The target is an IrrE N-terminal-like domain-containing protein from Chloroflexi bacterium RBG_13_46_14, with this sequence: MFELFKSEFKKWQERFGLNGYHIFFKYEPIDGSFANITINQGDMVATVRLNSKPDKEEKPFIDVKRSAKHEAVHLLCGRLHQDGGYRYCSSSEINEAEEELVNRLVNLIPDYE

The starting design is a 75-residue minibinder: SDAIARAFVQVIRENPDDQKLVQEALAALVAYRYQREVGVLGKGPLTPEQQAELDQKLRDAKAAVESGNYEEYLQ

This is the structural model for those sequences.
């Protein structure tokens, strides 16, 4: 599970052209999500976490690949936010739209290419 | 040919009445195209000259969304 998560994230990281980021992967309990990412843009470092204690009723294999893609899209949008549009817009307005943008991009970017 | 750029465009075309989403998606698309053009995506920060160039492009894109005249960005 964790090895599949890491390999899928690295696949998307490369496909998005983001290999300049140094990624720390952690497998640990987290609150309220299956995975998360914390990005330090100044150092180009991110910590990507997979929840080691998800709800028992979840289907982790399907969720693992999609969760890795979702966090990689966050890395992409976070880089673009750092260099781009959020510098000139209200942060609250952009934060509300960012999760929606990420969720739509996950569905629109093809899994095979 | 660029599935990432097409995905940004599709978000905008599907949601033209969501001004916040259009602003965010178009800004991201402009930044993405610029960073691909100059070859810095996934590398270190833009130079001050590159950042100033991108900042002007972002100001122009913001004004285009505010005026409702941004179709050429979606090509």
């Amino acid at each position: 599970m964790f090895e599949l998560f890491k390999s899928e994230f690295k696949k998307w990281q490369e496909r998005f052209g983001l290999n300049g980021y140094h990624i720390f992967f952690k497998y640990e309990p987290i609150d309220g999500s299956f995975a998360n990412i914390t990005i330090n843009q100044g150092d180009m470092v991110a910590t990507v976490r997979l929840n080691s204690k998800p709800d028992k009723e979840e289907k982790p294999f399907i969720d693992v690949k999609r969760s890795a893609k979702h966090e990689a899209v966050h890395l992409l949008c976070g880089r673009l936010h750092q260099d781009g549009g959020y510098r000139y817009c209200s942060s609250s307005e952009i934060n509300e739209a960012e999760e929606e943008l990420v969720n739509r991009l996950v569905n629109l970017i093809p899994d095979y290419e | 040919s660029d599935a990432i750029a097409r995905a940004f465009v599709q978000v905008i075309r599907e949601n033209p009445d969501d001004q916040k989403l259009v602003q965010e998606a178009l800004a991201a698309l402009v930044a993405y195209r610029y960073q691909r053009e100059v070859g810095v995506l996934g590398k270190g920060p833009l130079t001050p000259e590159q950042q100033a160039e991108l900042d002007q492009k972002l100001r122009d894109a913001k004004a285009a969304v505010e005026s409702g005249n941004y179709e050429e960005y979606l090509q």

The site is mostly helical. The binder's first two helices cover a nonpolar patch formed by target F16, L80, L101, L105 and L108. Around it lie charged target residues, including R79, D83, R87, E100 and R104. The loop after binder helix 2 runs past target L18, G20 and R79, and helix 3 meets target D83, G84 and R87. All structures and binding effects here are computed, not measured.

Trial 1. Which direction does binding move with K43Y?

Result: Nowhere; the prediction stays about flat. In the binder's loop, K43 only grazes target M44, while the tyrosine rests against target G20. Binder E24 also loses its packing against target E98. The aromatic ring brings no evident net benefit, and the starting design remains the current lead.

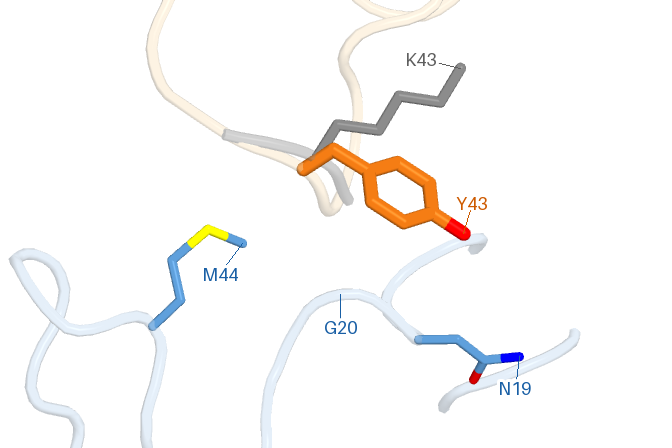
K43Y, with the old side chain in gray, the new one in orange, and target N19, G20 and M44 in blue. Here and below, any dashes link polar atoms that lie close in one sampled model; the text goes by what most predictions agree on, which may be fewer bonds.

Trial 2. Is the pair I4E and G42E harmful or helpful?

Result: Neither, by prediction. On helix 1, binder E4 keeps the isoleucine's contact with target F16 and adds a salt bridge to target R15. In the loop, the backbone hydrogen bond of binder residue 42 shifts from target G20 to G17. An exposed salt bridge often gains little over contact with water, or the two substitutions may offset each other. Neither is kept.

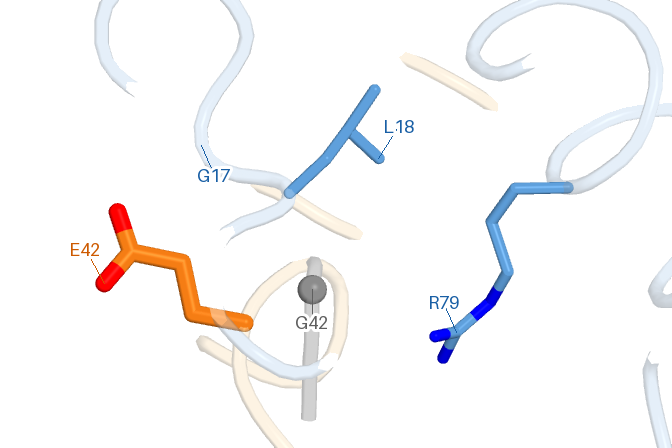
G42E beside target G17, L18 and R79.

Trial 3. With G42F, does the binder become less sticky toward the target?

Result: Yes, it is predicted to be less sticky. The phenylalanine leans on target R79, but the glycine's backbone hydrogen bond to target G20 is gone. Farther away, binder F8 trades target L80 and L101 for L76. Fitting a bulky ring into the loop may shift how the binder sits, and the substitution is dropped.

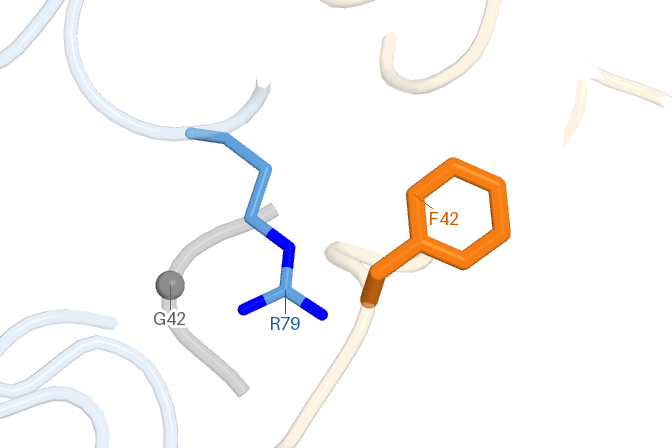
G42F near target R79, with the old binder overlaid on the new pose.

Trial 4. Is the variant with L21T and K62Y a stronger binder than the current lead?

Result: No, it is modelled as weaker. On helix 2, binder L21 fits against target E100, L101 and R104, whereas the smaller, polar threonine offers only a hydrogen bond to R104. On helix 3, binder Y62 settles against target Y88, which the lysine hardly reached. Lost nonpolar packing is a plausible cause, though the paired change leaves that open. Both are discarded.

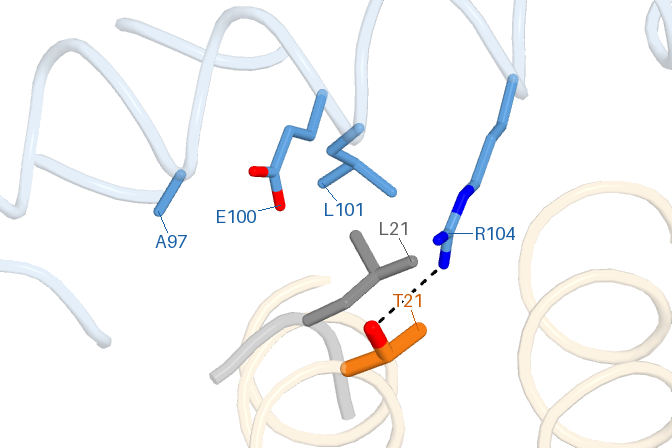
L21T among target A97, E100, L101 and R104.

Trial 5. Which way does binding move with F8Y?

Result: Downward, in the prediction. Binder F8 reaches from helix 1 to target L80, L101 and L105. Tyrosine keeps the latter two but loses L80. Its only addition is a hydroxyl, which probably sits poorly among leucine side chains that cannot hydrogen bond with it. Phenylalanine stays.

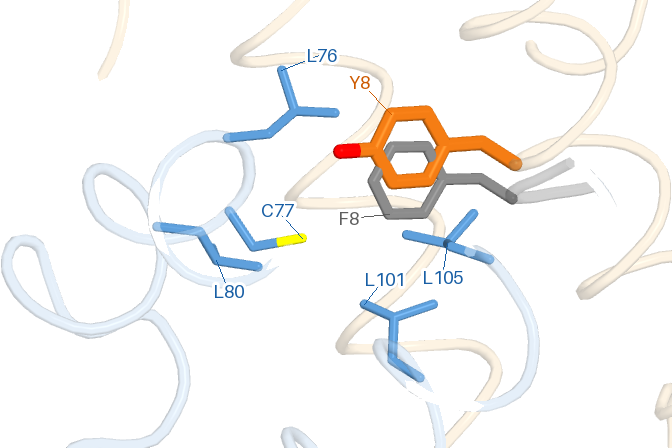
F8Y with target L76, C77, L80, L101 and L105.

Trial 6. Is Q35E harmful or helpful?

Result: Helpful, and the predicted gain is large. On helix 2, binder Q35 hydrogen bonds to target R79 and D83. Glutamate has nearly the same shape but a negative charge, and it forms a salt bridge with R79. It still lies against the acidic D83, so attraction to the arginine apparently outweighs that repulsion. This variant becomes the current lead.

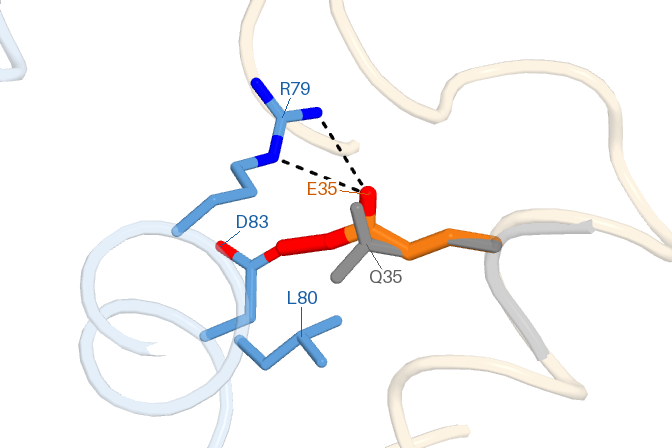
Q35E beside target R79, L80 and D83.

Trial 7. With E24F and D55K, does the binder become less sticky?

Result: Yes, less sticky as modelled. On helix 2, binder E24 touches target A97, and phenylalanine extends this to target Y86, I94 and E98. On helix 3, however, D55K removes the salt bridge to target R87, leaving a lysine that just brushes target D83 and G84. Binder L41 and L54 also lose target L18 and D83, respectively. Reversing a charge beside an arginine is a likely cost, although the ring may share the blame. Neither is carried forward.

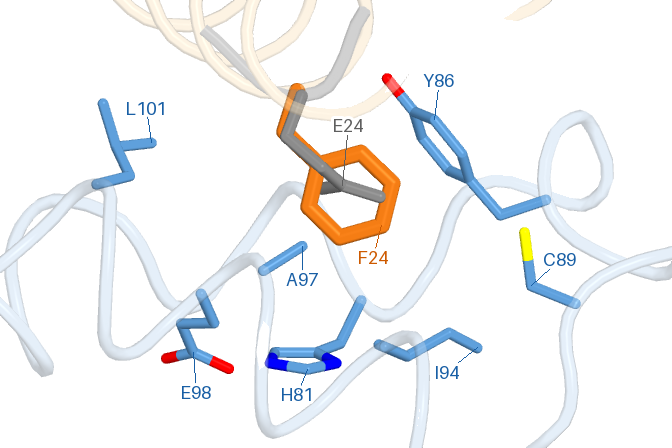
E24F with nearby target residues, including Y86, I94, A97 and E98.

Trial 8. Is the variant with E24L and V40N a stronger binder than the current lead?

Result: Yes, it is predicted to be stronger. Binder L24 touches target A97 as the glutamate did, and in the loop binder N40 keeps the valine's backbone hydrogen bond to target R79. Binder K62 gains contact with target Y88, while binder L21 and L46 lose target R104 and D83. These contacts explain little. Removing an acid near target E98 may help, as may making the loop more polar. Both substitutions join the current lead.

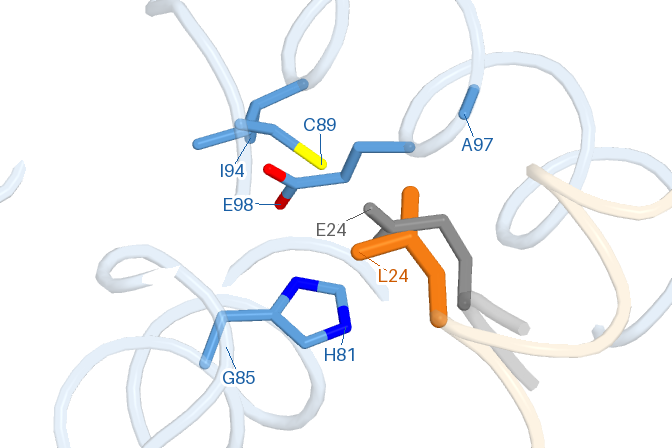
E24L with nearby target residues, including H81, I94, A97 and E98.

Trial 9. Which direction does binding move with A27L and D55E?

Result: Upward, as computed. Binder A27 on helix 2 has no consistent partner, but the longer leucine reaches target Y88. Binder E55 preserves the aspartate's salt bridge to target R87. Elsewhere, binder K20 pairs with target E96, and binder Q23 touches target C89 and hydrogen bonds to target E93. Covering the tyrosine with a nonpolar side chain could explain the gain, but neither substitution is tested alone. Both enter the current lead.

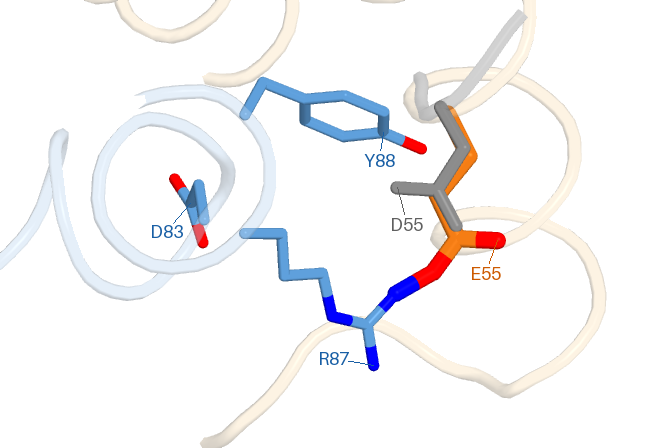
D55E beside target D83, R87 and Y88.

Trial 10. Are Q10I and Q51H together harmful or helpful?

Result: Harmful, the prediction suggests. On helix 1, binder I10 meets target L108 just as glutamine did. On helix 3, binder Q51 has no steady partner, and histidine only skims target D83. Meanwhile the polar links from binder K20 and Q23 to target E96 and E93 disappear. The substituted positions offer no clear explanation, and both changes are dropped.

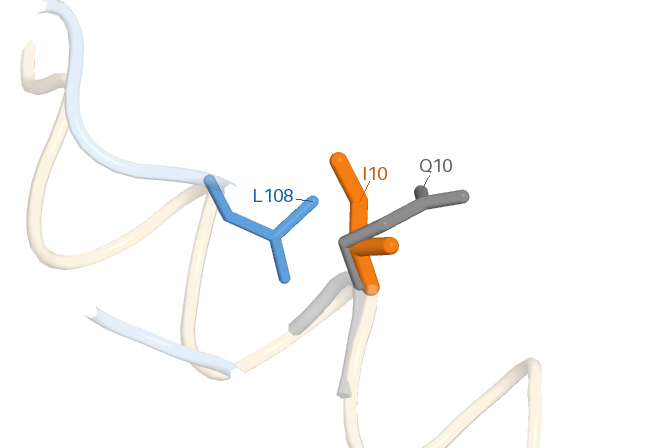
Q10I next to target L108.

Trial 11. With A31T and E55D, does the binder become less sticky?

Result: No, it is expected to be about equally sticky. On helix 2, binder T31 keeps the alanine's contact with target L80 and adds target D83, while binder E35 loses its packing there. Binder D55 retains the salt bridge to target R87 and adds hydrogen bonding to target Y88. Either acid seems able to serve at position 55, though the threonine could mask a difference. The current lead is unchanged.

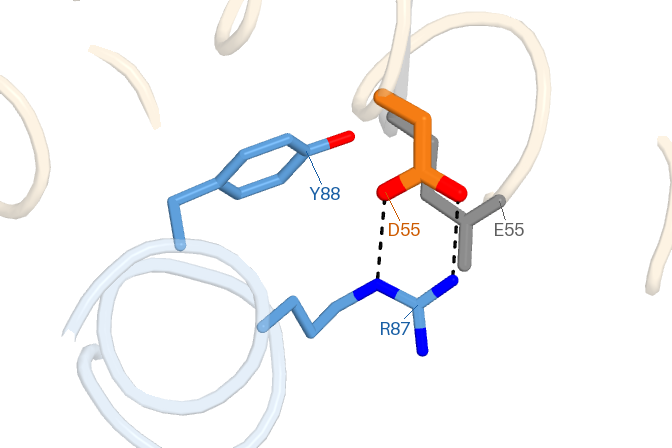
E55D beside target R87 and Y88.

Trial 12. Is the variant with V11L and L27F a stronger binder than the current lead?

Result: No, weaker by prediction. On helix 1, binder L11 meets target L101, R104 and L105, as valine did. Binder F27 keeps target Y88 and adds target G85. Their binder neighbors lose contacts, however: F8 with target L101, Q23 with target E93, and L24 with target E98. The larger side chains may crowd a surface that already fits, and neither is kept.

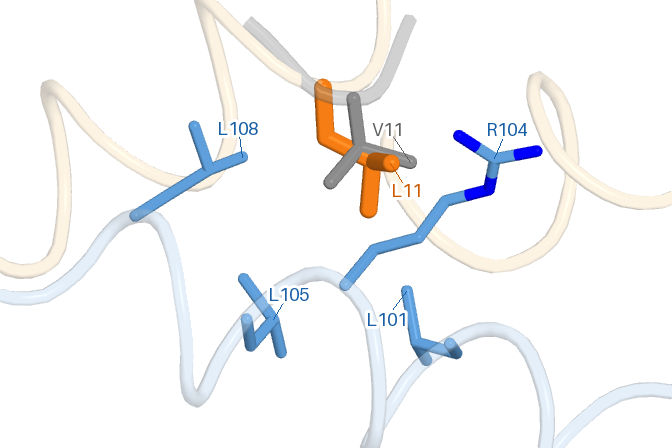
V11L among target L101, R104, L105 and L108.

Trial 13. Which way does binding move with N40V?

Result: Downward, as modelled. This reversal isolates one substitution from trial 8 and indicates that asparagine contributes, at least in the current lead. Both residues make the backbone hydrogen bond to target R79, so the effect may be indirect, perhaps through loop shape. With valine, binder V11 and Q23 lose target L105 and C89, and binder K20 switches its salt bridge from target E96 to E93. Asparagine stays.

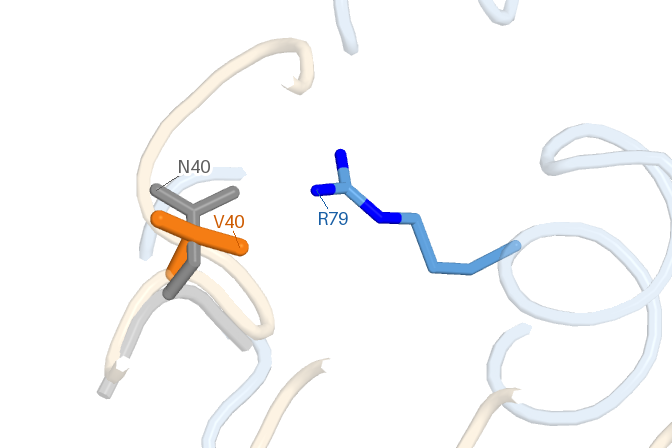
N40V next to target R79.

Trial 14. Is G42S harmful or helpful?

Result: Harmful, according to the prediction. In the current lead, binder G42 only lightly touches the target, around G17, L18, G20, M44 and R79. Serine makes backbone hydrogen bonds to G17 and G20, yet binder V11 loses target L105 and binder Q23 loses its hydrogen bond to target E93. Fastening the loop this way may cost fit elsewhere. Glycine is retained.

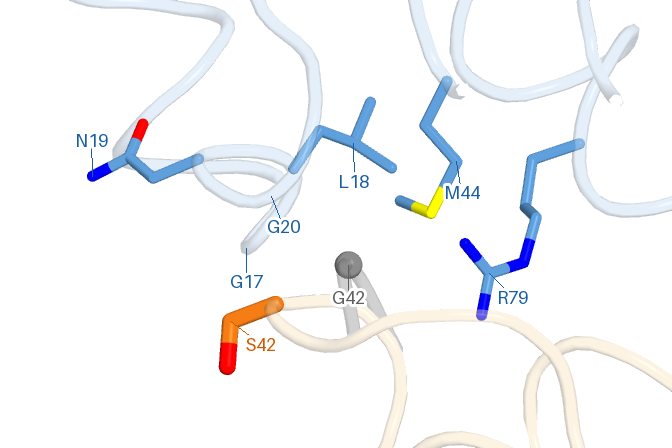
G42S with target G17, L18, N19, G20, M44 and R79.

Trial 15. With L41D, does the binder become less sticky?

Result: Yes, its computed stickiness falls. Binder L41 lies against target L18, a nonpolar contact between loops. Aspartate gives this up and makes only glancing contact with target G17 and N19, and binder V11 again loses target L105. A short, charged side chain is probably a poor partner for the target's leucine, so L41 stays.

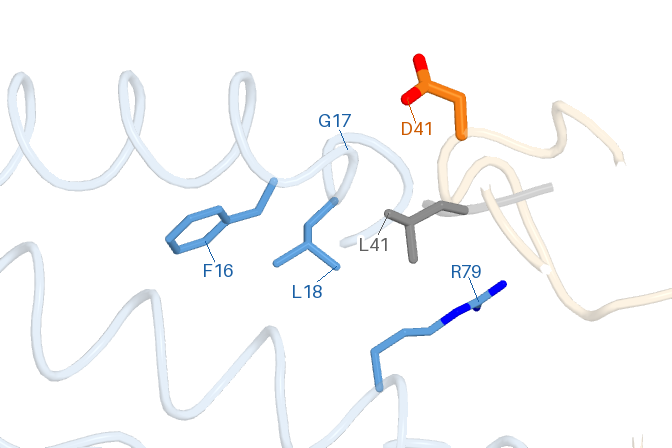
L41D near target F16, G17, L18 and R79.

Trial 16. Is the N15E variant a stronger binder than the current lead?

Result: No, it is expected to be weaker. In the loop after helix 1, binder N15 hydrogen bonds to target R104, and glutamate turns this into a salt bridge. Binder Q23 loses its hydrogen bond to target E93 and replaces binder K62 in bonding to the backbone of target Y88. Target E100 and binder D18 may make the area too acidic for another negative charge, though the contacts do not settle this. The substitution is dropped.

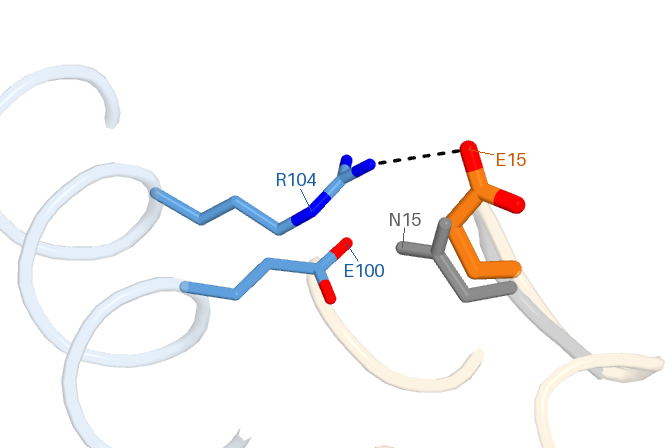
N15E beside target E100 and R104.

The best design overall comes from trial 9. It carries E24L, A27L, Q35E, V40N and D55E, has a confidently modelled interface, and is predicted to bind far better than the start.

Its sequence is: SDAIARAFVQVIRENPDDQKLVQLALLALVAYRYEREVGNLGKGPLTPEQQAELEQKLRDAKAAVESGNYEEYLQ

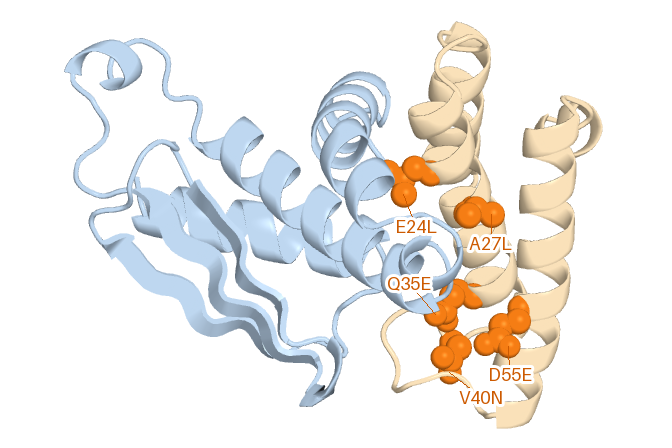
The final complex, with the target in pale blue, the binder in pale orange, and the side chains that differ from the start as orange spheres.

Against this target, the predictions favor a nonpolar center with carefully placed acids at its edge. In the center, binder F8, V11 and L21 cover the leucine patch around target L101. Binder L24 sits by target I94 and A97 and binder L27 by target Y88, although each arrived alongside another substitution. The clearest gain is glutamate at binder position 35, facing target R79, and an acid of either length at position 55 appears to suit target R87. In the binder's loops, the predictions prefer neutral asparagine at 15 and 40, leucine at 41, and glycine over serine or phenylalanine at 42.

They disfavor a hydroxyl on the ring at binder position 8 and an acid at 15 or 41. Paired trials also caution, less firmly, against a small polar residue at 21, a positive charge at 55, and extra bulk at 11 and 27.